Side-chain swaps in a minibinder against a MarR family regulator

The target is a MarR family winged helix-turn-helix transcriptional regulator from Hyphomicrobiales.

Target sequence: MSERSLNDYLAYVVAQTHRKLHGDLERELQAEGVSVEQWRMLEVLSGRNGLSMGEIADLVLMNHPALTKMTDRMVARGLVHRLPDPQDQRRVLVTITKLGFELFERVRERVEEQNSALEERLGHKGSADLRKLLGSVINLGEAGR

Starting binder sequence: NPEDDKRLIKLFFRAKALLQSGKVKDYKEALKVLDKFRDLAEKADFTDRGKKLAEDLDFLLEQARERIKAAQ

Predicted starting complex, target first:
Amino acid sequence: MSERSLNDYLAYVVAQTHRKLHGDLERELQAEGVSVEQWRMLEVLSGRNGLSMGEIADLVLMNHPALTKMTDRMVARGLVHRLPDPQDQRRVLVTITKLGFELFERVRERVEEQNSALEERLGHKGSADLRKLLGSVINLGEAGR
Amino acid sequence: NPEDDKRLIKLFFRAKALLQSGKVKDYKEALKVLDKFRDLAEKADFTDRGKKLAEDLDFLLEQARERIKAAQ
Repeated sequence: MSERSLNDYLAYVVAQTHRKLHGDLERELQAEGVSVEQWRMLEVLSGRNGLSMGEIADLVLMNHPALTKMTDRMVARGLVHRLPDPQDQRRVLVTITKLGFELFERVRERVEEQNSALEERLGHKGSADLRKLLGSVINLGEAGR
Repeated sequence: NPEDDKRLIKLFFRAKALLQSGKVKDYKEALKVLDKFRDLAEKADFTDRGKKLAEDLDFLLEQARERIKAAQ
């Protein structure tokens, strides 16, 4: 019985794709002293009135222990605040600072350049098709079809 | 003074909520809330958290003014 190659498995190809895109972006962001995950936190906070740690973990795709450690470093760098929620003082909300927002905006241009370069290589239709196919995989089981 | 910290935090979140409403009226109200923020920041005795938050005044003012301009 012939053995299948790893490249025959969609999950493996997706993992390789993530590794490629994440690694390329990490190199772009290295000059700014920010990781991809740190940029994602700044991005989700930039237009929001504060988020709980649970909300951030879901949005930036991190487990809670890793997120806690990263958030500690970002507070120490003055990029975010931890504040008690005025509507429920048992809750802590994370908010972006001026310094964090300035870093986010500076890095956004590099992220947009990488994304635009990828979209140009795929073409408008190729990019739209890829996003649709990946979205349908992510949403398997939600629509019940 | 923890009570002054709490007052500053309330003003901070109120200003941010107004800035996220999408309405110019609320952006202008945020400027009034930020005047109260400024007054408190100049007079109060904060913890370290409150002092750091008070440093965001010009950031919030800049956001408010930018959003008012963008709506005109």

All structures and binding outcomes here are computed predictions, not experimental measurements.

1. The first variant carries D56Y, in binder helix 3, where D56 lies against target H81 and hydrogen-bonds to it. Relative to the starting design, the swap is predicted to make a far poorer binder. No reliable bound arrangement emerges. Tyrosine may be too large to reproduce the short polar contact. The starting design remains the incumbent, the best so far.

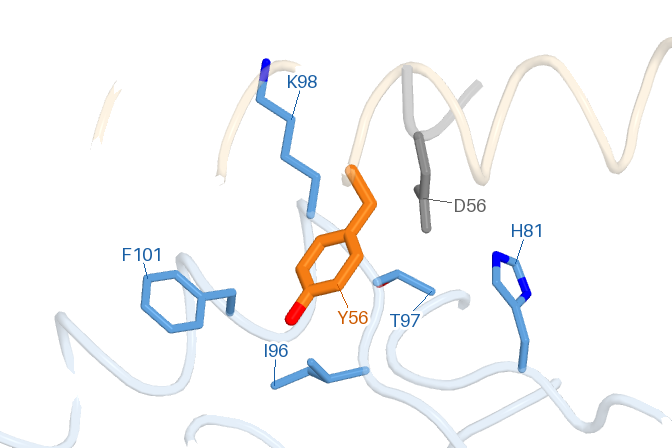
D56Y near target H81 and K98, with the old side chain gray, the new one orange and target residues blue. Dashes in these pictures mark polar contacts in a single prediction; some don't hold up in repeat predictions, and the text doesn't count them.

2. K6Y and A17T change helix 1, where K6 grazes target Q89 and A17 grazes target N49. Under these swaps, predicted binding is essentially unaffected. Y6 meets target P86 and Q89 and hydrogen-bonds to the P86 backbone, while T17 hydrogen-bonds to N49. Such bonds may only repay the cost of displacing water. Neither swap is kept.

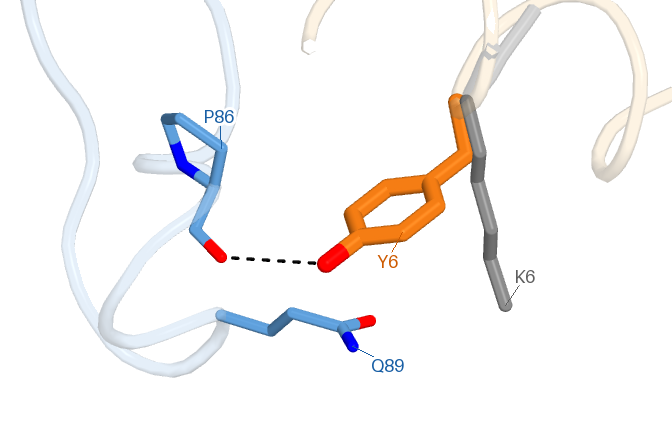
K6Y beside target P86 and Q89.

3. F13I comes with L53F. In helix 1, F13 touches target N49, L83, P86, L93 and T95; in helix 3, L53 rests on target H81 and L83. With both swaps, the complex is predicted to form far less readily. The binder cannot be placed with confidence, so neither swap can be singled out, and the incumbent stays.

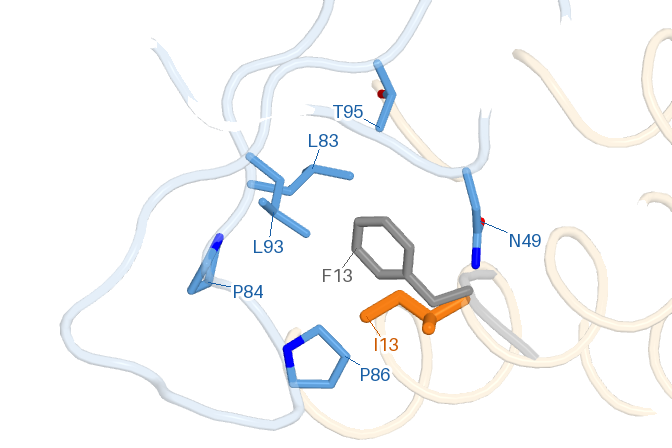
F13I laid onto the incumbent's pose, among target L83, P86, L93 and T95.

4. F13W and L53Q replace the same two residues, both neighbors of target L83. Introducing them is expected to lower binding sharply. Again there is no dependable pose. Tryptophan could crowd the site, or glutamine could weaken the nonpolar packing. Both are dropped.

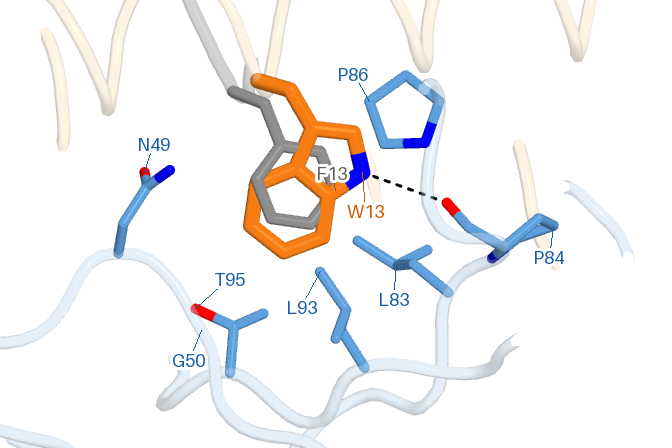
F13W among target N49, L83, P86 and L93.

5. F12T and F59M replace two rings: F12 in helix 1 covers target L83 and T95, and F59 in helix 3 lies on target T97, K98 and F101. Relative to the incumbent, the pair makes a much poorer predicted binder. Its placement is uncertain, perhaps because both helices lose an aromatic anchor. The incumbent stands.

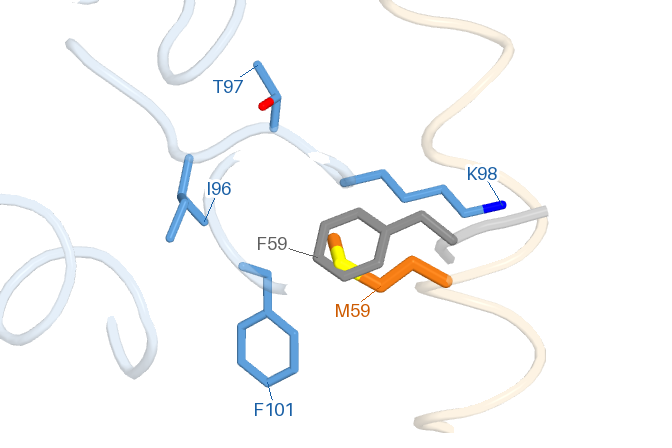
F59M near target T97, K98 and F101.

6. K16I and A17G alter helix 1, where K16 rests on target N49 and A17 just brushes it. Under these swaps, modelled binding is far better. I16 still touches N49, and G17 has no steady contact, so the contacts do little to explain the gain. A compact, uncharged side chain may suit this loop better than lysine, but neither swap is tested alone. Both enter the new incumbent.

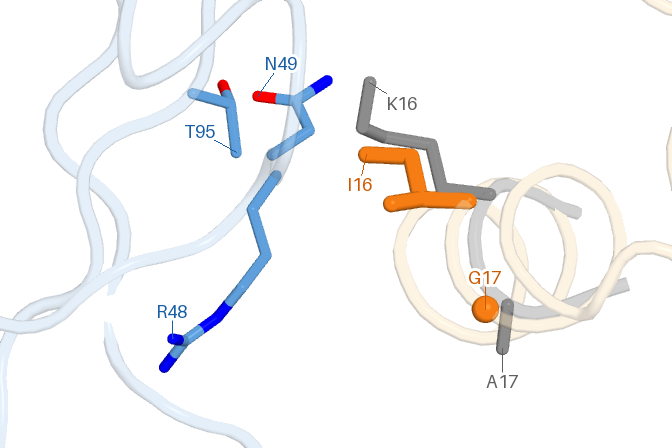
K16I and A17G near target R48, N49 and T95.

7. K52Q and F59V change helix 3, where K52 skims target H81 and F59 spans target T97, K98 and F101. After these swaps, the complex is expected to form much less readily. Q52 settles against H81 and binder D58 gains a salt bridge to K98, but V59 misses T97, and binder Q20 and L53 each lose some packing. Valine plausibly covers too little of the ring's site. Neither swap is retained.

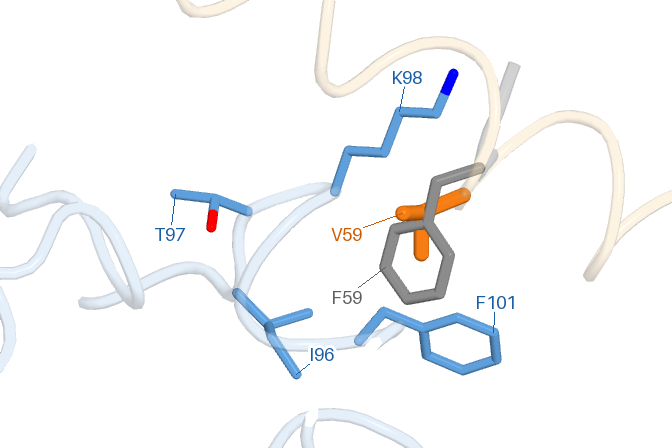
F59V near target T97, K98 and F101, with the old binder laid onto the new pose.

8. I9W and I16L replace helix 1 residues that touch target P84 and N49, respectively. Introducing them greatly lowers predicted binding. W9 contacts target L83 and P84 and hydrogen-bonds to the P84 backbone, but L16 hardly reaches N49. Binder F12 loses L83, and binder Q20 loses target R48 and its bond to the N49 backbone. The new contacts may come at the expense of more useful ones. The incumbent holds.

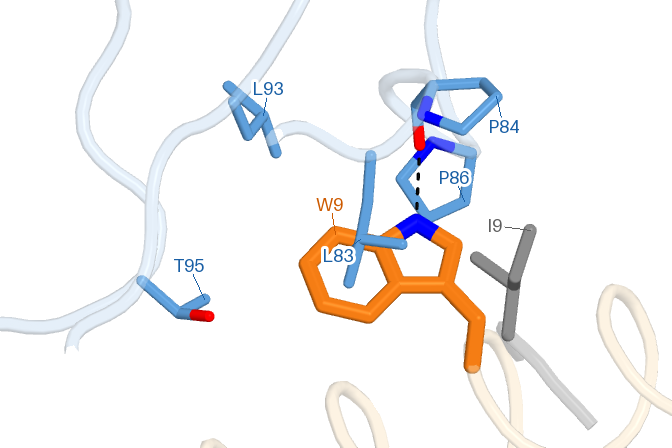
I9W beside target L83, P84 and P86.

9. F12G is paired with G17S. F12 lies on target L83 and T95, whereas G17 has no regular partner. Relative to the incumbent, this is modelled as a far poorer binder. Neither new residue holds a target contact, and binder I9 and Q20 lose packing. Removing the ring is the likelier cause, and glycine can also loosen a helix. The variant is set aside.

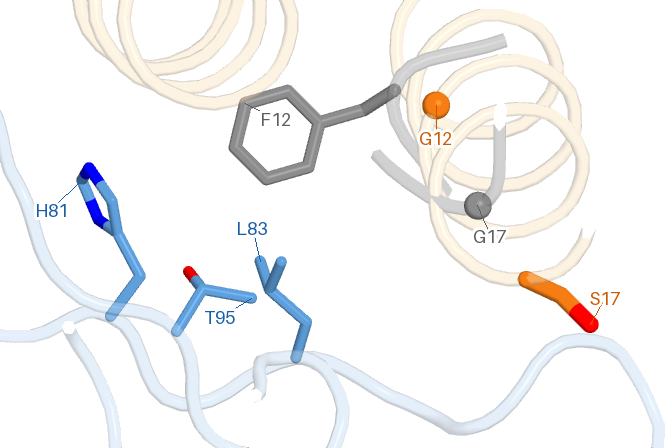
F12G and G17S with target H81, L83 and T95.

10. L53E replaces the leucine resting on target H81 and L83. Under this swap, computed binding is about the same. E53 keeps both contacts, presumably through the carbon stem of its side chain. Binder F12 loses its packing while binder D56, L57 and R67 gain contacts, so the changes may cancel. The incumbent keeps L53.

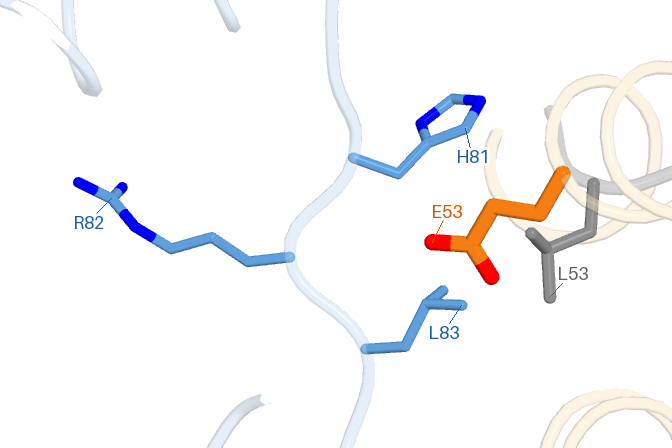
L53E beside target H81, R82 and L83.

11. L53V and F59R change the helix 3 residues that meet target H81 and L83, and target T97, K98 and F101, respectively. With this pair, the complex is predicted to form far less readily. V53 keeps both partners, but R59 retains only F101. Suspicion falls on arginine, which removes the ring and puts a positive charge near K98. Neither swap carries forward.

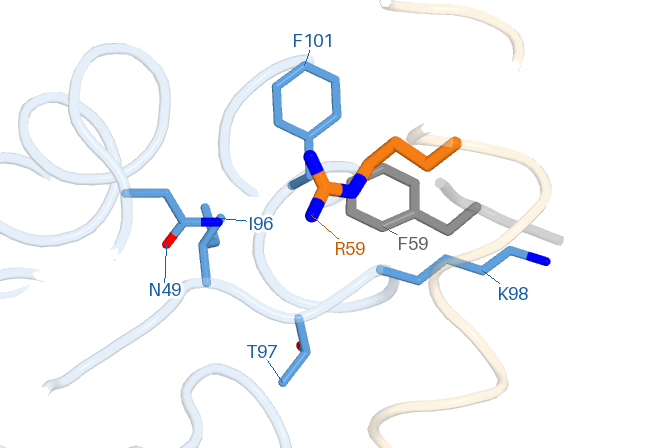
F59R near target T97, K98 and F101.

12. F13A accompanies Q20E in helix 1. F13 covers target L83, P86, L93 and T95, while Q20 lies against target R48 and N49 and hydrogen-bonds to the N49 backbone. Introducing the pair is expected to lower binding. A13 reaches only P86, and E20 hydrogen-bonds to N49 but loses the packing and the backbone bond. Alanine probably leaves the nonpolar patch underfilled. The incumbent is unchanged.

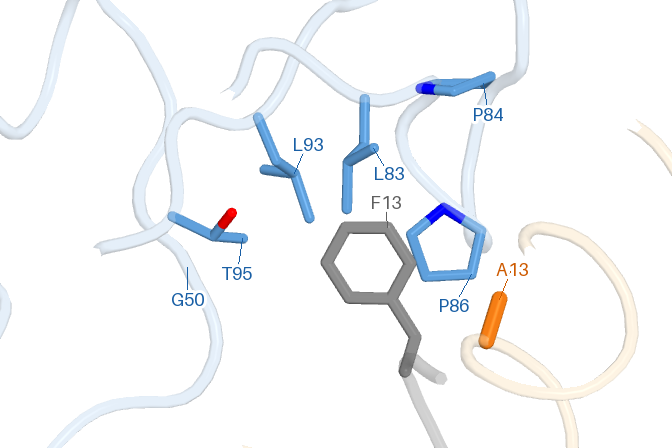
F13A among target L83, P86, L93 and T95.

13. L53H again changes the leucine on target H81 and L83. Relative to the incumbent, it makes a far poorer predicted binder. H53 touches both residues, but the pose shifts: binder F12 loses target L83 and T95, and binder F13 loses T95. A rigid ring may fit badly where flexible glutamate can adapt. L53 stays.

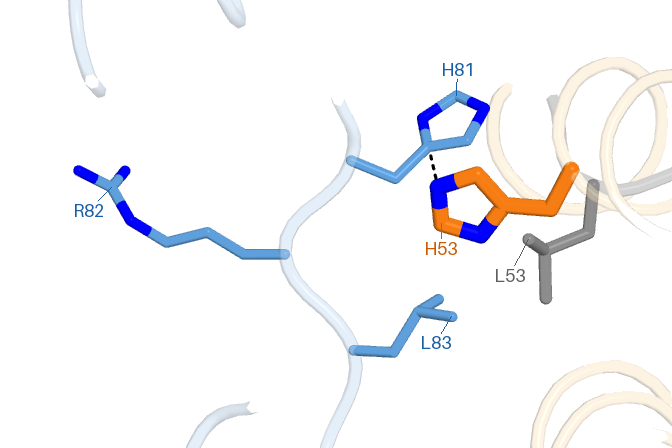
L53H beside target H81, R82 and L83.

14. F59L alone replaces the ring on target T97, K98 and F101. Under this swap, predicted binding is worse. L59 keeps K98 and F101 but loses T97. Since leucine is also hydrophobic, the site seems to reward the ring's breadth in particular. F59 is retained.

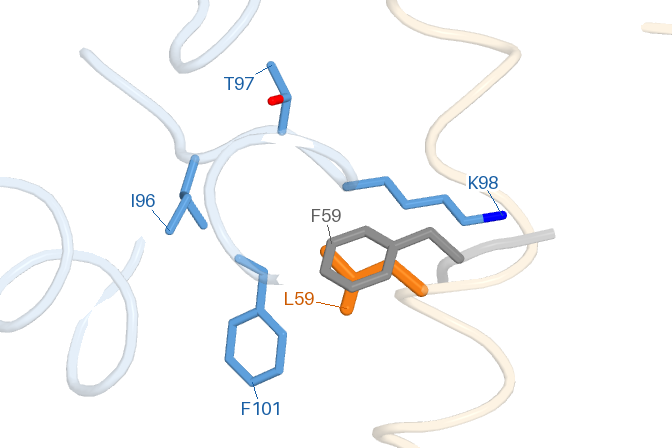
F59L near target T97, K98 and F101.

15. F12Y adds a hydroxyl to the ring lying on target L83 and T95. With this swap, the complex is predicted to form more readily. Y12 preserves both contacts and adds a hydrogen bond to T95. The likely benefit is a polar partner for the threonine at no cost in packing. This variant becomes the incumbent.

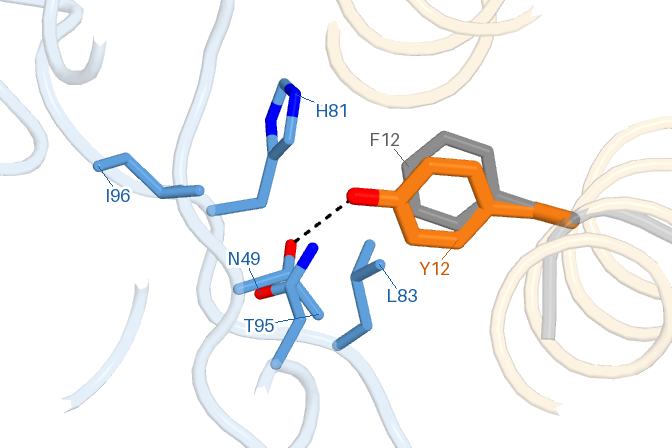
F12Y beside target L83 and T95.

16. R49Q and L53V alter helix 3, where binder R49 touches target L83 and binder L53 touches target H81 and L83. Introducing them raises modelled binding. All these contacts persist, and Q49 adds a hydrogen bond to the backbone of target R82. An amide pairs well with a strand's backbone, which may explain the gain, though the two contributions cannot be separated. Both swaps join the incumbent.

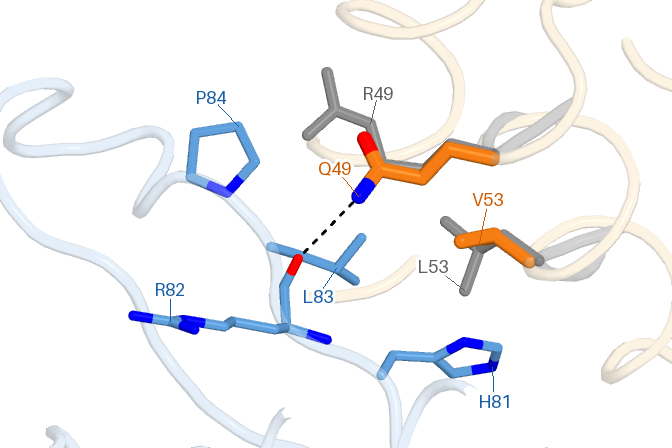
R49Q and L53V along target H81, R82, L83 and P84.

17. V53F replaces the valine against target H81 and L83. Relative to the incumbent, it is predicted to make a much poorer binder. F53 keeps both partners and binder D56 gains a bond to the target K98 backbone, so the contacts do not explain the drop. Together with L53H, it suggests that rings are too bulky here. V53 stays.

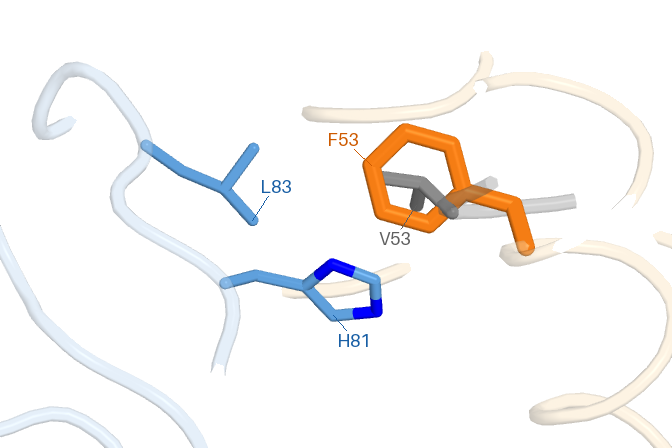
V53F beside target H81 and L83.

18. F13Y comes with Q49D. F13 covers target L83, P86, L93 and T95, and binder Q49 touches L83 and bonds to the target R82 backbone. Under these swaps, computed binding is far worse. Y13 trades packing on L83 for a bond to its backbone, D49 loses the R82 bond, and binder V53 loses target H81. Aspartate cannot donate a hydrogen bond as glutamine can, and the hydroxyl may displace the ring; either could be responsible. Both are discarded.

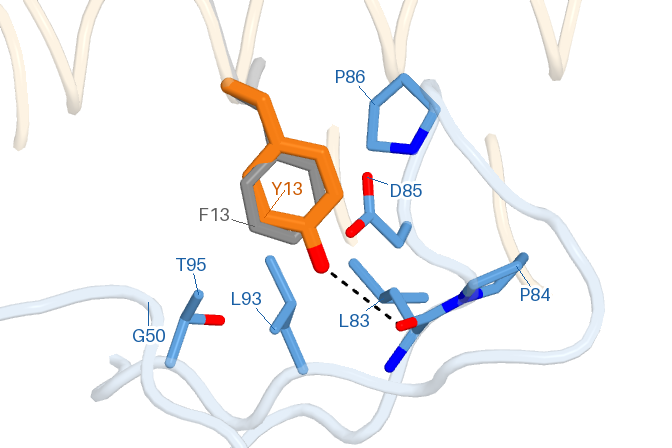
F13Y among target L83, P86, L93 and T95.

19. Y12R and F13L replace the adjacent rings on target L83 and T95; Y12 also hydrogen-bonds to T95, and F13 extends to target P86 and L93. After these swaps, the complex is expected to form far less readily. No trustworthy pose results, plausibly because helix 1 loses both aromatic surfaces. The incumbent remains.

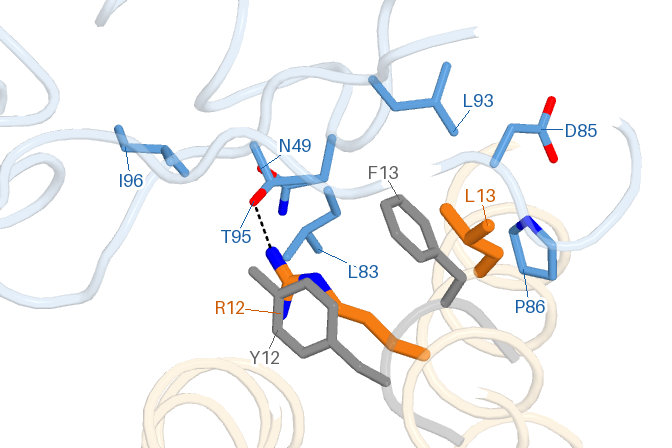
Y12R and F13L near target L83, P86, L93 and T95.

The best design overall is variant 16, which carries F12Y, K16I, A17G, R49Q and L53V. It is predicted to bind far better than the start, and its interface is modelled with confidence.

Final binder sequence: NPEDDKRLIKLYFRAIGLLQSGKVKDYKEALKVLDKFRDLAEKADFTDQGKKVAEDLDFLLEQARERIKAAQ

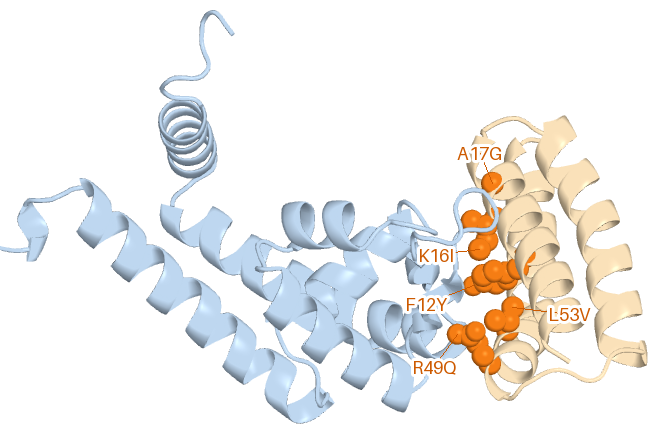
The final complex, with the target pale blue, the binder pale orange and side chains that differ from the start as orange spheres.

On binder helix 1, the predictions favor two rings over target L83 and T95: phenylalanine at 13, also reaching P86 and L93, and tyrosine at 12, hydrogen-bonding to T95. Binder I9 extends this packing to target P84. At the target's R48 and N49 loop, they favor binder I16 together with G17, and retain Q20 with its backbone bond.

On helix 3, they favor glutamine at 49 for the target R82 backbone, a non-aromatic residue such as valine at 53, aspartate at 56 for target H81, and phenylalanine at 59 across target T97, K98 and F101. They argue against rings at 53, tyrosine at 56 and losing the ring at 59, and, from paired swaps only, against removing the ring at 12 or altering F13. Added hydrogen bonds appear most useful when the existing packing survives.